Reading the interface of a minibinder for a DUF4286 protein

The starting design is a 73-residue minibinder modelled against a DUF4286 family protein from Bacteroidota. Its first strand pairs with a target strand, and its second helix lies across the neighbouring sheet.

Target sequence: MYLYNITYLVSHDIEQDWMRWMKELHVPEMLSTELFTHYRIMRLIEVDQTEGITYAFQFYIEKSVDYKKYISDFAPALRQKAIEKWGDQVVAFRTLMETVQ

Starting design: MNHYFIELQLSKNSGGTMSVTWDVNKKQITEKGFNEIIETLKEIRRKNRSRKAKTLIKLLIKFIEGLIEELKQ

In silico complex, binder last:
Amino acid sequence: MYLYNITYLVSHDIEQDWMRWMKELHVPEMLSTELFTHYRIMRLIEVDQTEGITYAFQFYIEKSVDYKKYISDFAPALRQKAIEKWGDQVVAFRTLMETVQ
Amino acid sequence: MNHYFIELQLSKNSGGTMSVTWDVNKKQITEKGFNEIIETLKEIRRKNRSRKAKTLIKLLIKFIEGLIEELKQ
């Protein structure tokens, strides 16, 4: 099992609109690929919030082939849509982790 | 942990994106390996003009520092 974690820093001014867009449009489009088993949303606390609010969107993936397919076939277009809508008001880093048995 | 993949994605001033990626396999999960990533992130942070990007990079550094701390336990 793999955890595809996206940490977003979102400007305060657009945070509510961005979260609605994420839940109603962007995440549903990601899930429509059928490459993720489920997801959860976490908000980071006790971090520097001067520039905005920090969220972790955690997507669970069963097989590494599914992650590779998402990155190669779907992520470029989905990321471009997000960049076109929000520009520099949202920045992110991404980490992929494998569960240890 | 067997593997870490880390990607930082930022907007460029000229439009488009800048992306930096690290693929840290089992043999490279060491304090030295992570510290090299941190030094690269510090340089990117120093050179970037965006306060938001600097804040995000600081968070990523803290995340990697947490990974180093786990290695020491």

Binder F5, E7 and Q9 form backbone hydrogen bonds with target L96, R94 and A92, while E7 also makes salt bridges to target R79 and R94. From the helix, binder L56 nestles among target L9, V91, A92 and F93. All structures and outcomes here are computed predictions, not measurements.

Problem: What is the expected binding outcome of K52R?

Solution: Probably improved binding, making this design the current lead. On the second helix, arginine keeps lysine's contacts with target L9, E51, Q89 and V91, but trades a hydrogen bond to target S11 for one to the D88 backbone. Its longer reach may help it span two target loops.

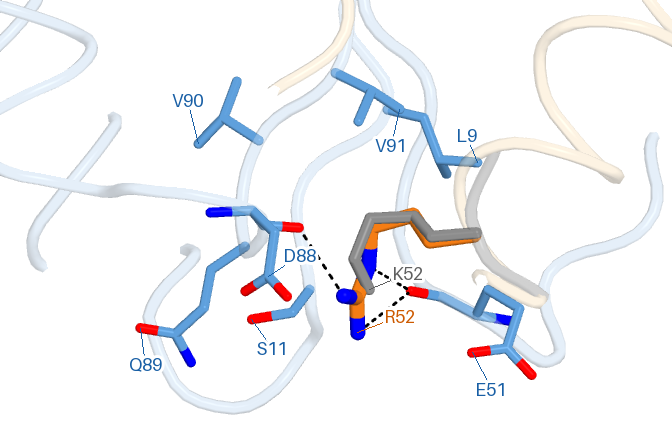
K52R, with the old side chain gray, the new one orange, and target residues including L9, S11, E51 and D88 blue. The close-ups each come from a single predicted structure, whose polar contacts are dashed; the discussion ignores those that don't recur across predictions.

Problem: Is F5Y deleterious to binding of the target?

Solution: No, it is predicted to be neutral, and F5 stays. Tyrosine keeps this strand position's backbone bond to target L96 and contact with Y67. Added packing against L96 brings no evident benefit.

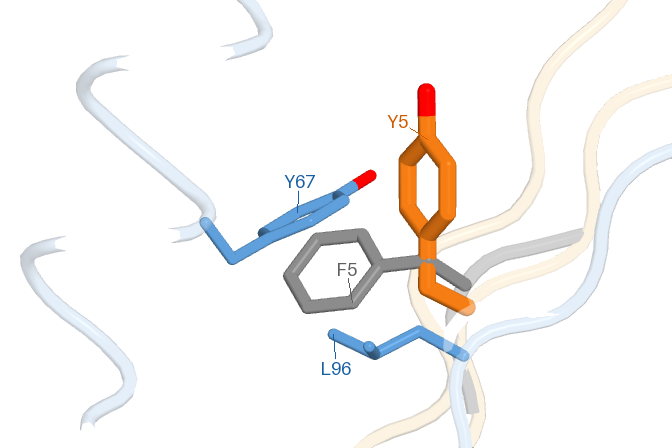
F5Y beside target Y67 and L96.

Problem: How does I6M alter the way the binder recognises the target?

Solution: Predicted recognition worsens. On the first strand, isoleucine only grazes target R94 and T95. Methionine settles against T95, but neighbouring binder E7 loses its salt bridge to target R94, which may outweigh that gain.

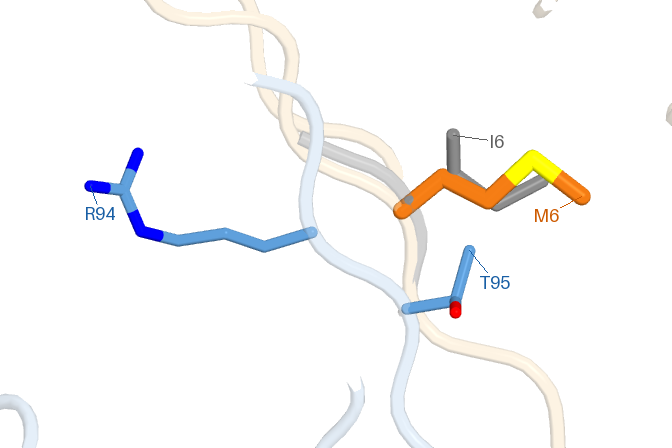
I6M beside target R94 and T95.

Problem: What is the expected binding outcome of F5I with R52K?

Solution: Probably unchanged binding, so the current lead stands. Isoleucine preserves the strand pairing and rests on target L96, while lysine hydrogen-bonds to target S11 in place of the D88 backbone. F5I might offset the loss of arginine, but it is not tested alone.

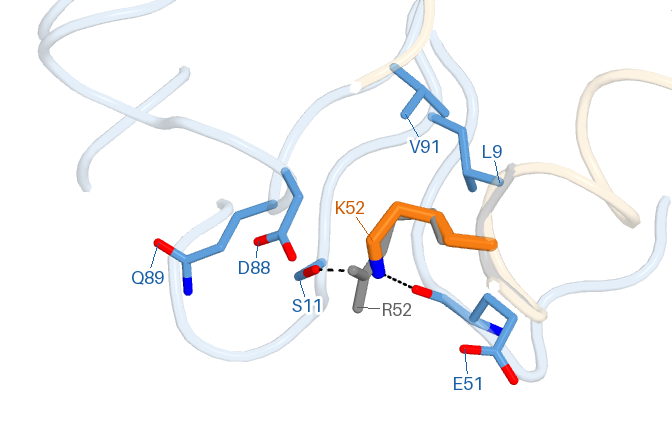
R52K near target S11, E51 and D88.

Problem: Is F5I with L60I deleterious to binding?

Solution: Yes, the pair is predicted to be deleterious. Position 5 still pairs with target L96, and helix position 60 still touches target F93. Binder I6 gains contact with F93, but E7, S11 and F63 lose their respective links to target R94 (the salt bridge), D88 and T95. Neither mutation can be blamed alone.

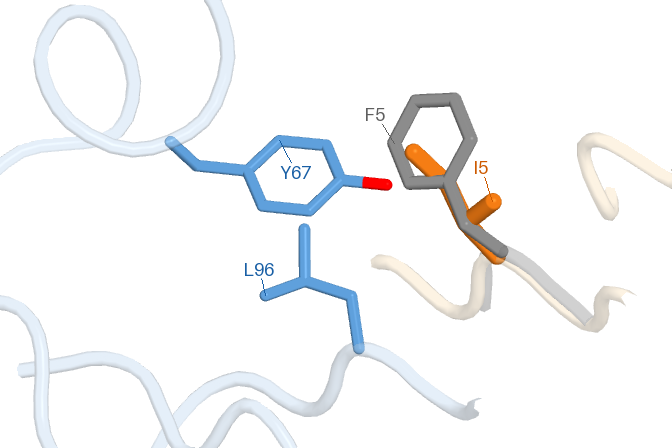
F5I beside target Y67 and L96.

Problem: How does R52H alter recognition of the target?

Solution: Recognition worsens in the model. Histidine retains the hydrogen bond to the target's E51 backbone but loses the one to D88, along with the Q89 contact. It seems too short to bridge both loops.

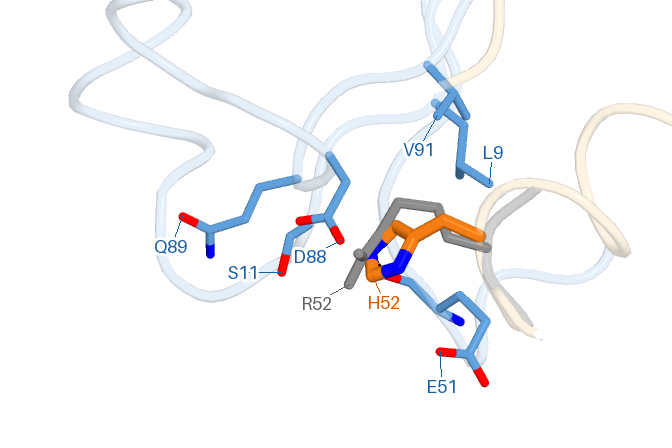
R52H near target E51, D88 and Q89.

Problem: What should we expect for binding with L59K?

Solution: Probably diminished binding. This helix leucine leans on target F93, whereas lysine contacts target T54 and hydrogen-bonds to the D48 backbone. A polar bond appears to be poor compensation for hydrophobic packing here.

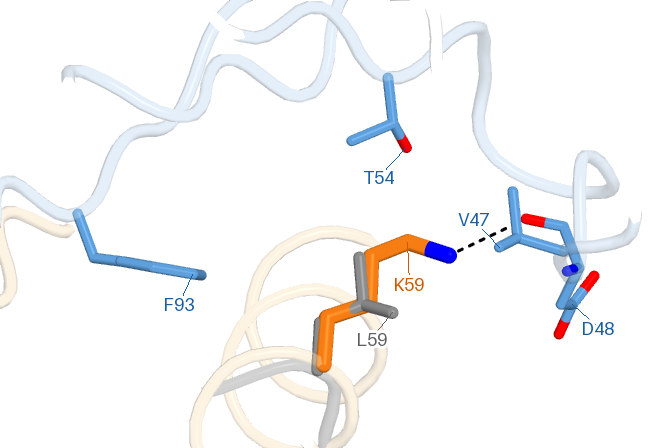
L59K with target V47, D48, T54 and F93.

Problem: Is Q9W with L56W deleterious to binding?

Solution: Yes, severely so in the prediction. The mutations remove a strand glutamine that hydrogen-bonds to target R94 and the leucine seated among target L9, V91, A92 and F93. The resulting binder cannot be placed reliably, so crowding by either tryptophan is only a plausible explanation.

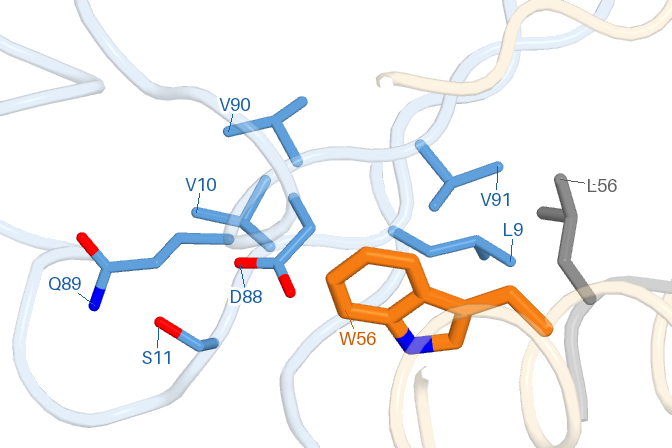
L56W with target residues including L9, V90 and V91.

Problem: How does F63G alter recognition?

Solution: Predicted recognition worsens sharply. Phenylalanine reaches from the helix to target T95, while glycine makes no lasting contact, and binder E7 loses its salt bridge to target R94. Glycine probably leaves a gap and may also loosen the helix.

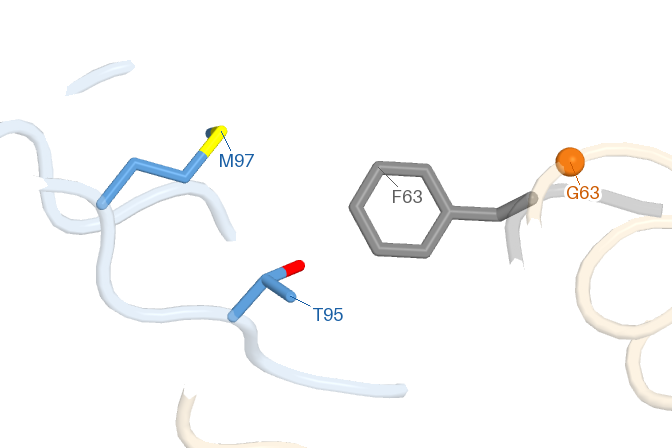
F63G near target T95 and M97.

Problem: What is the expected binding outcome of L56Y?

Solution: Probably greatly diminished binding. This mutation alone leaves the binder without a dependable docked position. The hydrophobic patch around target L9, V91 and F93 apparently accommodates leucine far better than a large ring with a polar tip.

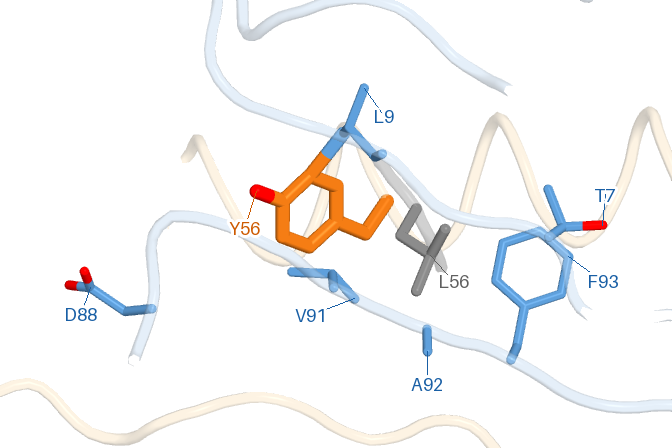
L56Y with target residues including L9, V91, A92 and F93.

Problem: Is L56Y with F63T deleterious to binding?

Solution: Yes, predicted binding is far worse than for the current lead, and the placement is again uncertain. Shrinking the side chain that touched target T95 does not rescue tyrosine at 56, though threonine's own effect is unknown.

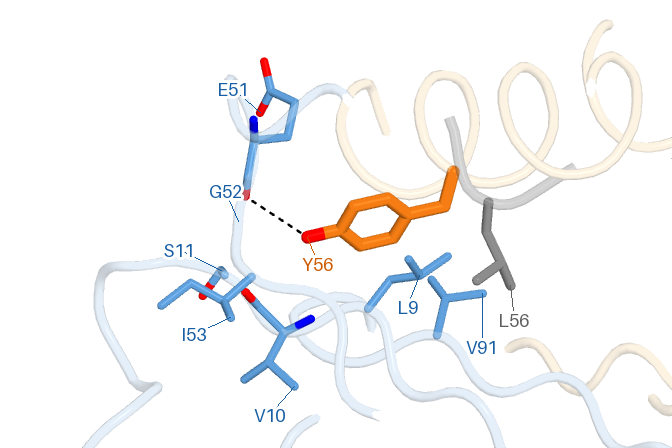
L56Y with target residues including L9, E51 and V91.

Problem: How do S11P and R52L together alter recognition?

Solution: Predicted recognition improves greatly, and both mutations enter the current lead. On the first strand, proline gives up serine's hydrogen bond to the target's G87 backbone, keeps D88 and adds V91. Leucine sheds arginine's hydrogen bonds but touches target V90 as well as L9, E51, Q89 and V91. Binder K58 also gains a salt bridge to target D48. Better hydrophobic packing may contribute, though the credit cannot be divided.

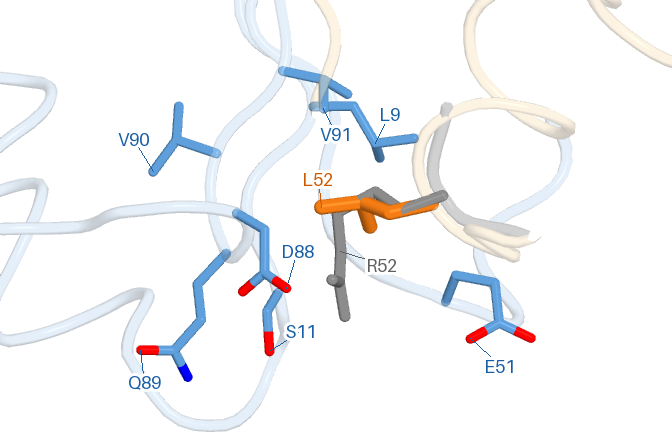
R52L among target residues including L9, Q89, V90 and V91.

Problem: What is the expected binding outcome of P11Y?

Solution: Probably diminished binding, so proline stays. Tyrosine keeps target D88 and V91 and adds I83 and G87, so the contacts do not explain the decline. Proline's rigid backbone may matter more than reach.

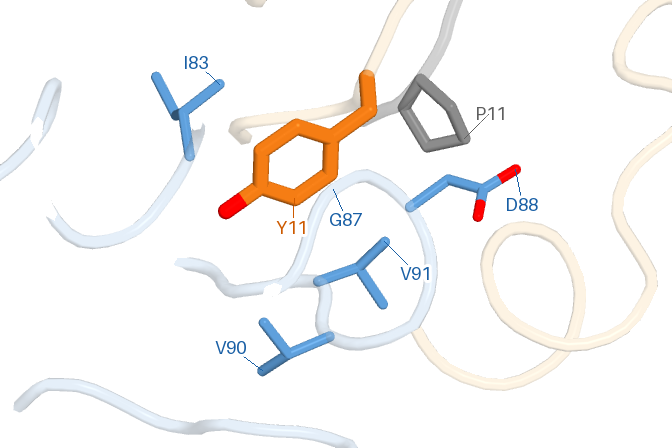
P11Y near target I83, G87, D88 and V91.

Problem: Is R51L deleterious to binding?

Solution: No, it is predicted to be neutral, and R51 stays. Leucine at this helix position still touches target E51 but cannot form arginine's salt bridge, suggesting that this charge pair adds little.

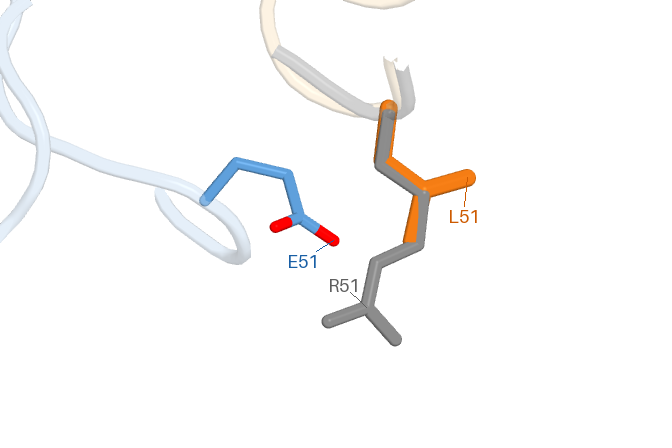
R51L beside target E51.

Problem: How do F5Q and L56F together alter recognition?

Solution: Modelled recognition becomes much worse. Glutamine only brushes the target and loses the backbone bond to L96. Phenylalanine keeps leucine's partners and adds target T7, while binder K58 loses its salt bridge to target D48. The ring may shift the helix, but either mutation could be responsible.

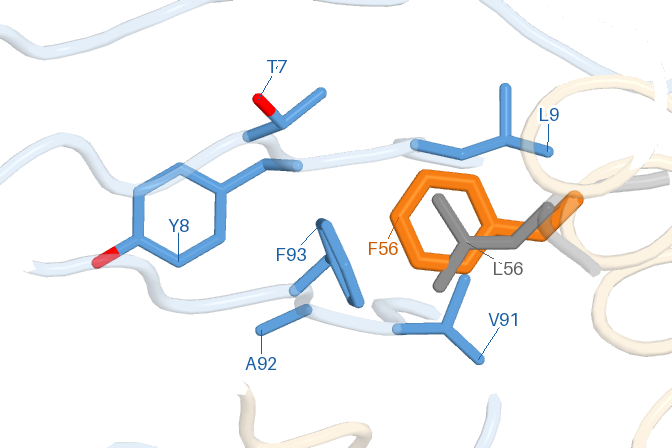
L56F among target residues including T7, L9, V91 and F93.

Problem: What is the expected binding outcome of S19F?

Solution: Probably improved binding, and the mutation joins the current lead. Serine on the second strand has no consistent target partner, whereas phenylalanine lies against target R79 and I83. The ring likely extends the interface by covering nonpolar parts of these helix side chains.

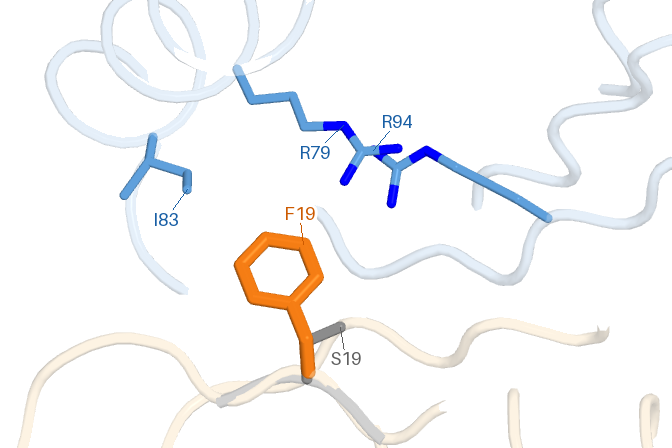
S19F near target R79, I83 and R94.

The best design overall carries S11P, S19F and K52L relative to the start, and is predicted to bind far better.

Final design: MNHYFIELQLPKNSGGTMFVTWDVNKKQITEKGFNEIIETLKEIRRKNRSRLAKTLIKLLIKFIEGLIEELKQ

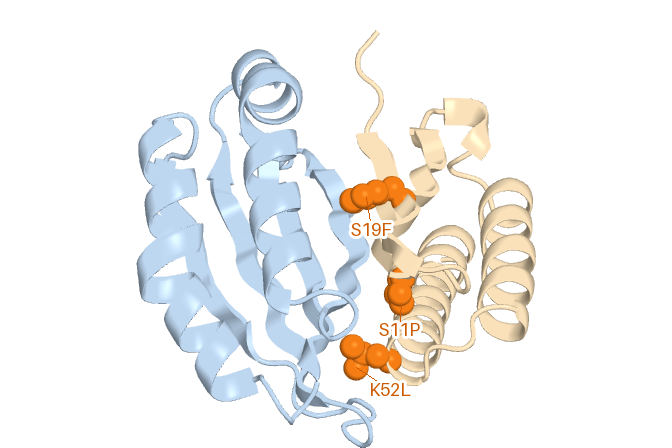
The final complex, with the target pale blue, the binder pale orange and side chains that differ from the start as orange spheres.

For this target, the predictions favor a binder strand that pairs through positions 5, 7 and 9, with glutamate at 7 meeting target R79 and R94. Position 5 accepts phenylalanine or tyrosine. They also favor proline at 11 together with leucine at 52, and phenylalanine at 19 against the target helix.

Along the binder's second helix, the preferred face is hydrophobic, with leucines at 56, 59 and 60 around target F93 and phenylalanine at 63 over T95. Binder K58 pairs with target D48, while the charge at 51 looks dispensable. The changes to avoid are large rings at 56, lysine at 59, glycine at 63, methionine at 6 and tyrosine in place of proline at 11, even where they add contacts.